Student: The target is an acyl-CoA thioesterase from Aestuariivirga sp.

Target sequence: ESPVSEAKKVETFRGVAYPWHCDSMGHMNTQHYCALFDGATFHFLALLGGPRLLKETKRGWADAKQTIEYRREILSGDLLVVSTAMTRVGRSSIGFRHELTDLEDGELRATSDHVTVHFDLANRVSLPLTADMLSKTKEYLDGHSHPP

Starting minibinder: MSEEEREEFLRFGEEQIDPIRRLFFGNSSKALLKAFVRRLLREVESSDYFSPEQAEIFRELLEREVR

Co-folded model of the target and the binder:
Amino acid sequence: ESPVSEAKKVETFRGVAYPWHCDSMGHMNTQHYCALFDGATFHFLALLGGPRLLKETKRGWADAKQTIEYRREILSGDLLVVSTAMTRVGRSSIGFRHELTDLEDGELRATSDHVTVHFDLANRVSLPLTADMLSKTKEYLDGHSHPP
Amino acid sequence: MSEEEREEFLRFGEEQIDPIRRLFFGNSSKALLKAFVRRLLREVESSDYFSPEQAEIFRELLEREVR
Repeated sequence: ESPVSEAKKVETFRGVAYPWHCDSMGHMNTQHYCALFDGATFHFLALLGGPRLLKETKRGWADAKQTIEYRREILSGDLLVVSTAMTRVGRSSIGFRHELTDLEDGELRATSDHVTVHFDLANRVSLPLTADMLSKTKEYLDGHSHPP
Repeated sequence: MSEEEREEFLRFGEEQIDPIRRLFFGNSSKALLKAFVRRLLREVESSDYFSPEQAEIFRELLEREVR
């Protein structure tokens, strides 16, 4: 009904900015941002193919790119939620975006954009996304695939 | 630690519990709450931020939340 489709978001992580995650000014430090995004990435990739199955078949995901943008300071005690959406589906790669928001005011605090590649660990080469992976990625894209 | 120091740390610890309750409000959060608390406990016990006595006090507060 809308002429513009929106990517489907899934909640991939929750956390609290504790005093020991913050610098001397009470602002959350960069290391903790990375920890939140790492957890979200692990959760999101597990939705596409269970880590056990990937390990048993000697397959994995190789990070190609990550870009973090810091929009607004996070203070000690803030309640944090990460939502993740697929941004791109290639032959052997996917792109996805994490949005870190404050649970109470709903405002965006930071984003992390990722590109990762399906990878054969034994032969050290990229692999096409499987049919099962492609089916699961469609659940997290909007109703329109991006053209190549 | 003195009784006064212990009471002060208990107040600090209780202040750190309130965000957890708000973060995990709702039915879907029991398993997630337990996982969150276990991760937090490992961090607290391995960190130089807390003395061993402080870590024990905070452990007791956190374990109360996941019963």

Tutor: All the structures and binding outcomes here come from a model, and none is a measurement.

Student: What happens in the first trial, with R22N in the binder's first helix?

Tutor: It is predicted to impair binding. R22 forms a salt bridge with the target's E104, and with asparagine the model cannot place the binder reliably. A short, neutral side chain presumably lacks the reach and charge for that pairing.

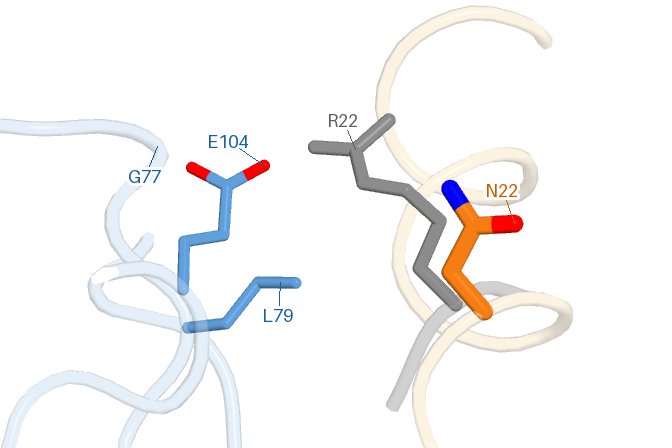
R22N near target G77, L79 and E104, with the old side chain gray, the new one orange and the target's residues blue. The close-ups each come from a single predicted structure, whose polar contacts are dashed; the text counts only contacts that most of the models share.

Student: What about F50V, in the loop after the second helix?

Tutor: That ranks lower than the starting design. F50 lies against the target's W20, while the valine version has no dependable pose. Valine may be too small to cover the broad tryptophan ring.

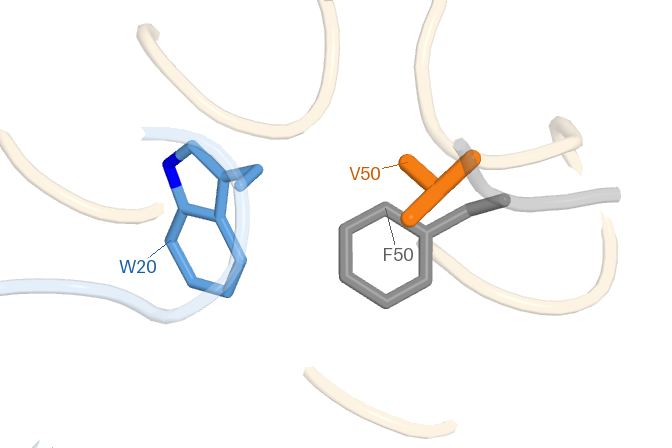
F50V beside target W20.

Student: And Q16M, in the first helix?

Tutor: The ranking is essentially unchanged, so Q16 stays. Both residues touch the target's Y18 and P19 and hydrogen-bond to Y18 through the backbone, which needs no particular side chain. Methionine also reaches target W20, but the binder's F12 loses target P19.

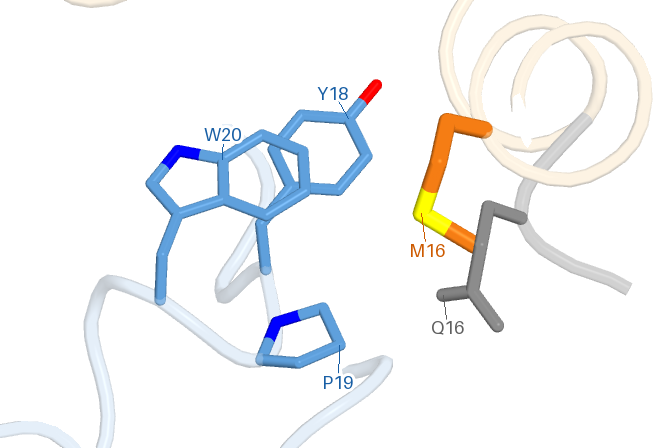
Q16M with target Y18, P19 and W20.

Student: How do F12V, R39Y and E43Q fare together?

Tutor: They bring a large predicted loss, and the binder's placement becomes uncertain. Originally, F12 in the first helix touches target P19 and W20. In the second helix, R39 meets target F13, and E43 hydrogen-bonds to target W20 and H21. With all three altered, no single mutation can be blamed.

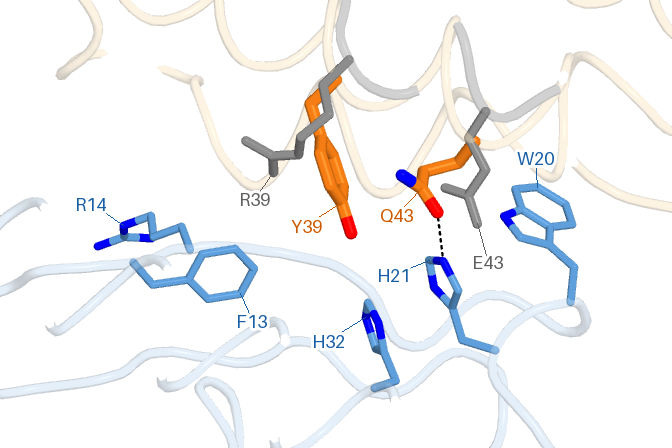
R39Y and E43Q with target F13, R14, W20, H21 and H32.

Student: What if F12W is combined with P19A and D48S?

Tutor: The combination is inferior by the score, with no trustworthy pose. It enlarges the ring facing target P19 and W20, replaces the binder's own P19, which touches target V16, and changes a loop residue with no lasting target contact. Their effects cannot be separated.

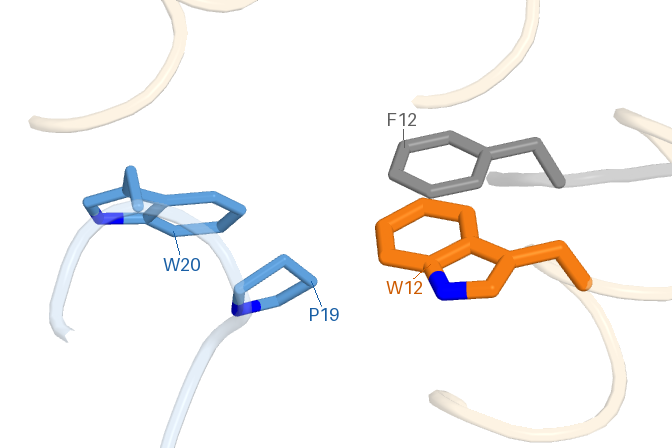
F12W beside target P19 and W20.

Student: What does L40R do in the second helix?

Tutor: It is predicted to destabilize the complex. L40 nestles against the target's Y18 and W20, and arginine leaves the binding arrangement unresolved. Burying a charge between those rings is probably costly.

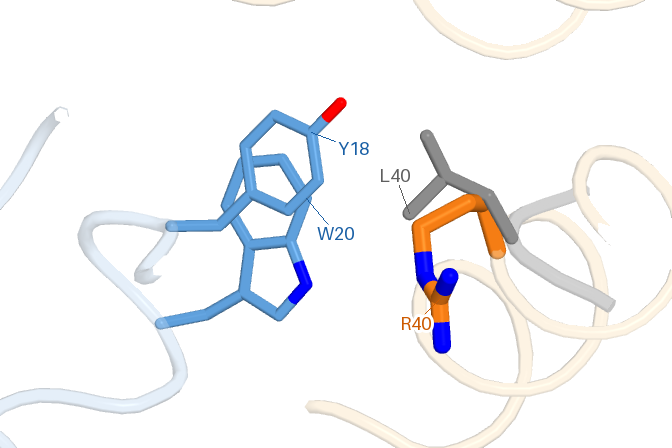
L40R with target Y18 and W20.

Student: And F36H, one turn earlier?

Tutor: It ranks far higher and becomes the best design so far. Phenylalanine rests against the target's G15 and Y18. Histidine keeps the Y18 contact and adds a hydrogen bond to it. The likely advantage is a flat ring that also offers a polar partner for the tyrosine.

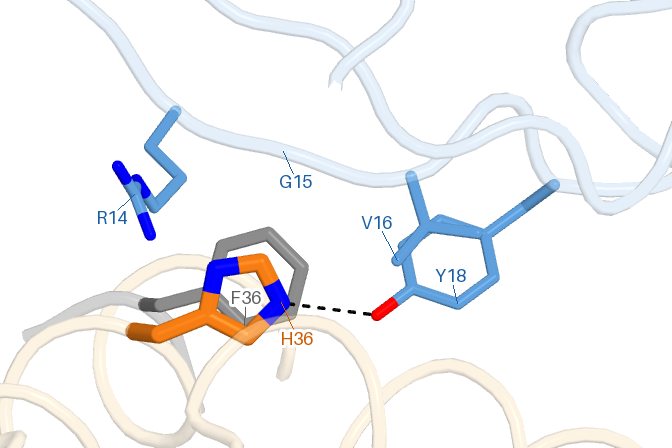
F36H with target R14, G15, V16 and Y18.

Student: With H36 in place, what about E43D?

Tutor: That is a predicted loss. Glutamate both hydrogen-bonds to the target's H21 and lies against it, whereas aspartate keeps only the bond. The charge is the same, so the extra length seems to matter.

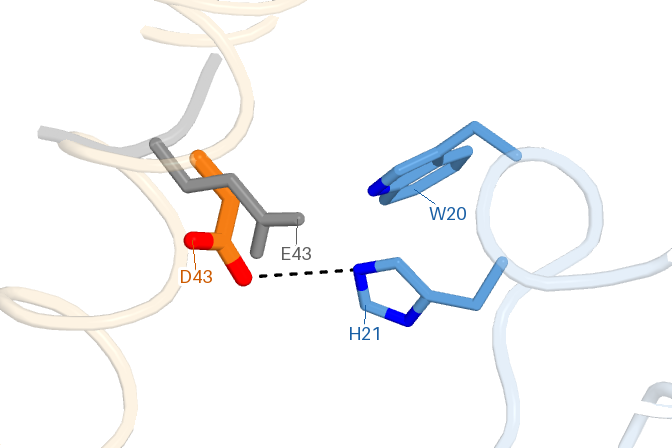
E43D with target W20 and H21.

Student: What comes of P19L in the binder's first helix?

Tutor: It is predicted to improve binding, and it is carried forward. Proline touches only the target's V16, while leucine extends to G77 and L79 too. The binder's F24 also gains a contact with target R14. Leucine plausibly fills this nonpolar patch better, and removing a mid-helix proline may steady the helix.

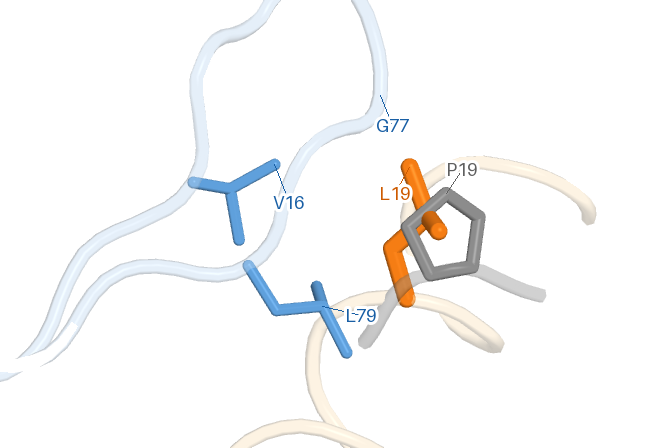
The binder's P19L with target V16, G77 and L79.

Student: How about L19K, H36R and Y49L together?

Tutor: They rank far below the best design so far. K19 keeps leucine's contacts and hydrogen-bonds to the backbone of target G77. R36 gives up target Y18 for a bond to the backbone of target R14. In the loop, L49 keeps target W20 but loses target P19. Losing the Y18 bond is a reasonable suspect, though this trial does not isolate it.

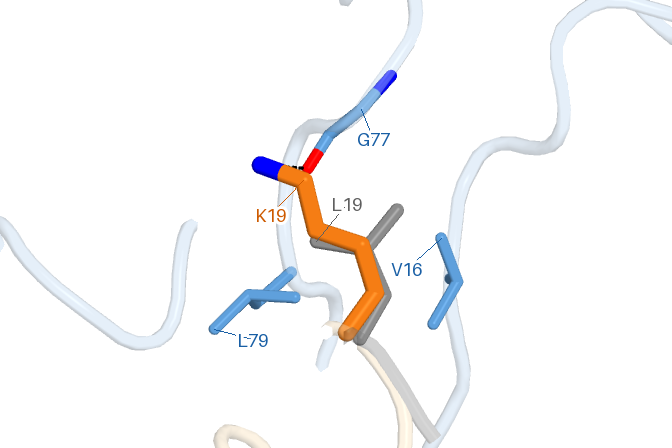
L19K with target V16, G77 and L79.

Student: What about D18G in the first helix, with N27V and S47V in the loops?

Tutor: The trio is superior by the score and joins the best design so far. None of the old residues holds a steady target contact, and neither does G18. V27 only grazes target R14, and V47 brushes target W20. The binder's H36 picks up target G15, while other contacts are lost. These small shifts do not explain the gain or single out a mutation.

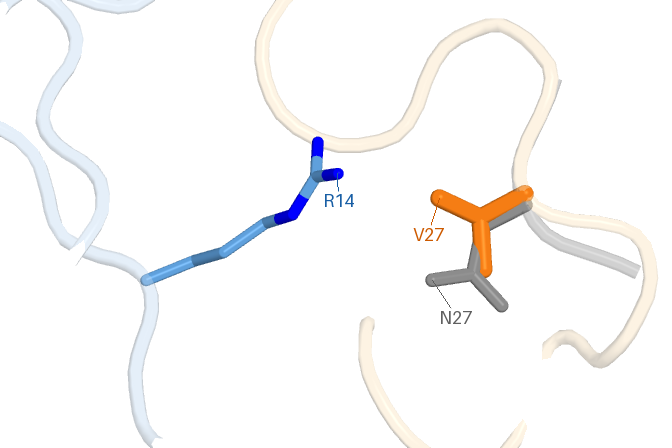
N27V near target R14.

Student: And L19I, R22K and F24L, all in the first helix?

Tutor: Together they are predicted to impair binding severely. I19 keeps target V16 but loses L79, K22 preserves the salt bridge to target E104, and L24 scarcely reaches target R14, where phenylalanine sat. The binder's H36 and R39 lose contacts as well. Conservative substitutions can apparently add up to a poorer overall fit.

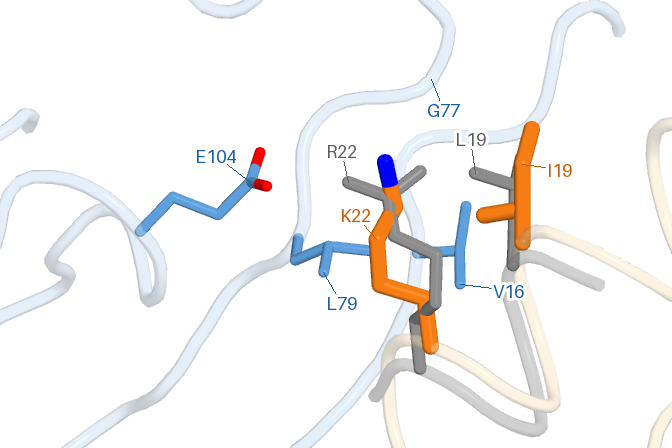
L19I and R22K with target V16, G77, L79 and E104.

Student: What does L19F do alone?

Tutor: It ranks about level, so leucine stays. Phenylalanine keeps the target's V16 and L79 and also reaches G77. The patch seems to have room for a ring without rewarding the extra bulk.

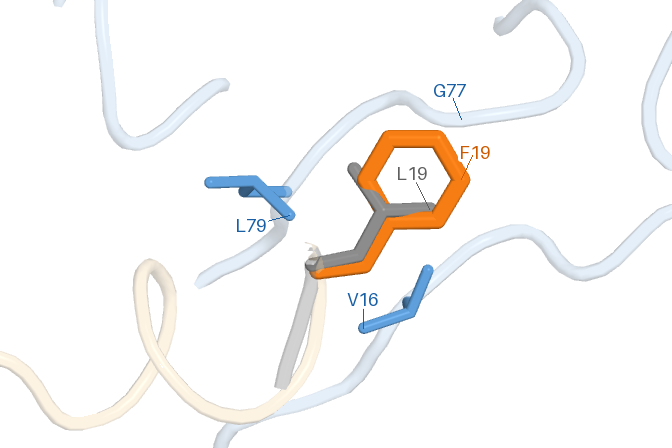
L19F with target V16, G77 and L79.

Student: What about F58Y, in the third helix?

Tutor: That is predicted to destabilize the complex. Either ring touches the target's W20, but with tyrosine the binder's L40 loses its own W20 contact. The added hydroxyl may disturb the nonpolar cluster around that tryptophan.

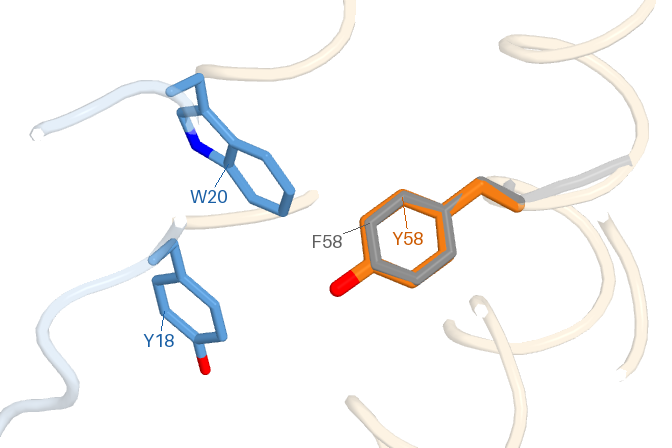
F58Y with target Y18 and W20.

Student: And reversing a charge with R39D?

Tutor: There is no clear predicted change, and R39 is retained. Arginine leans on the target's F13, while aspartate makes no stable target contact. That interaction therefore looks dispensable, although small gains elsewhere could be compensating.

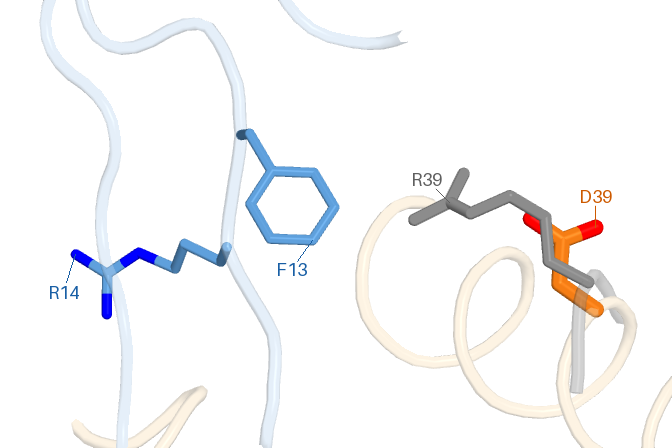
R39D with target F13 and R14.

Student: How does F12Y fare?

Tutor: It ranks lower. Phenylalanine touches the target's P19 and W20, but tyrosine keeps only P19. As at binder position 58, a hydroxyl seems poorly suited to the surroundings of W20.

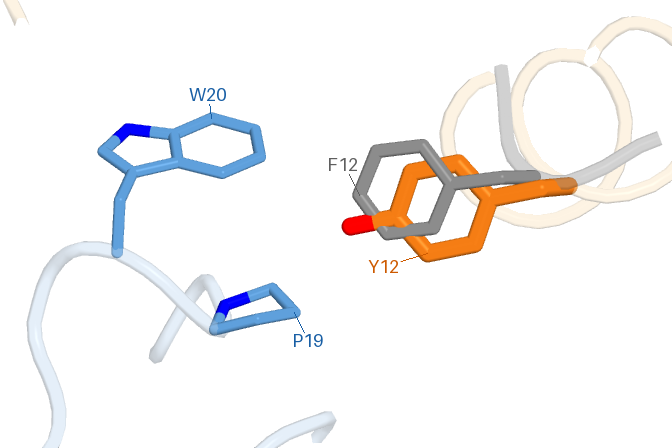
F12Y with target P19 and W20.

Student: What if F12Y comes with I20V and R39Y?

Tutor: The predicted loss is large. Y12 hardly meets target P19 and W20, and binder residue 20 only skims target Y18 before and after. Y39 leaves target F13 for glancing contact with H21 and H32, while the binder's H36 and E43 lose some packing. Since F12Y alone costs less, one or both added mutations probably contribute.

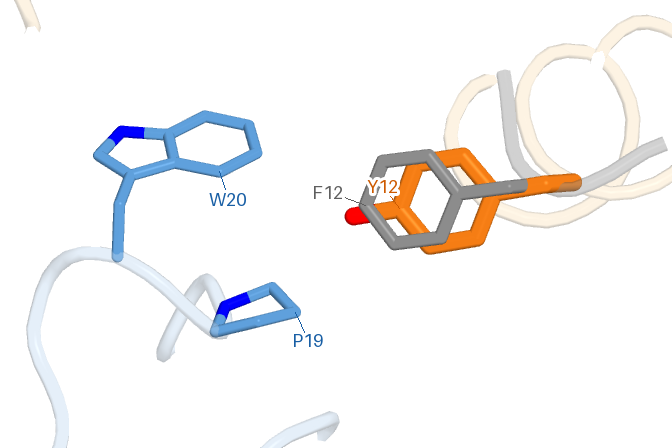
F12Y, from the combination with I20V and R39Y, near target P19 and W20.

Student: What about V47G, in the loop?

Tutor: It scores much the same, and valine stays. Glycine gives up a faint contact with the target's W20. This suggests that the valine side chain is not essential to the earlier gain from D18G, N27V and S47V.

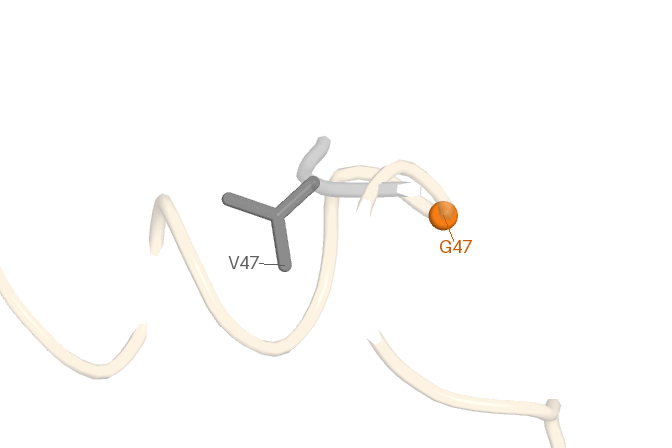
V47G, with the old binder laid onto the new pose and no target residue close enough to be drawn.

Student: And F12Y with F24K and F50M?

Tutor: That set is inferior by the score. Y12 again loses target W20, K24 retains only a marginal contact with target R14, and M50 still touches W20. The binder's F25 and G26 gain backbone hydrogen bonds to R14, without rescuing the design. F12Y already ranks lower alone, so the effects of the other two remain unclear.

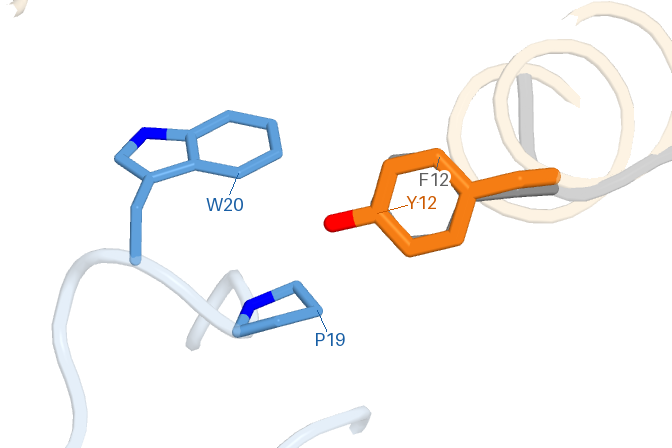
F12Y, from the combination with F24K and F50M, near target P19 and W20.

Student: Which design is best overall?

Tutor: The one carrying D18G, P19L, N27V, F36H and S47V. It ranks far above the start, and its interface is predicted with confidence.

Final sequence: MSEEEREEFLRFGEEQIGLIRRLFFGVSSKALLKAHVRRLLREVESVDYFSPEQAEIFRELLEREVR

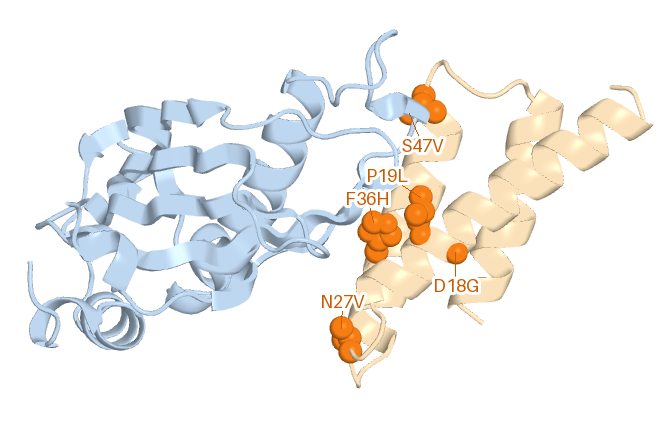
The final complex, with the target pale blue, the binder pale orange and the side chains that differ from the start as orange spheres.

Student: So what does this target want from a binder?

Tutor: The predictions favor a largely nonpolar cradle for the target's W20, built from binder F12, L40, Y49, F50 and F58. Along the target's strands, they favor leucine or phenylalanine at binder position 19, against V16 and L79. Nearby, binder L23 makes a backbone hydrogen bond to target R14 and F24 rests against it, though neither is tested alone.

The favored polar contacts are specific: histidine at binder position 36 bonding to target Y18, glutamate at 43 reaching target H21, and arginine at 22 pairing with target E104. Binder positions 16, 39 and 47 look more forgiving.

The predictions argue against tyrosine at binder positions 12 and 58, arginine at 40, proline at 19, and shortening to asparagine at 22, aspartate at 43 or valine at 50. They favor keeping the W20 cradle intact, with polar groups placed where a target partner is within reach.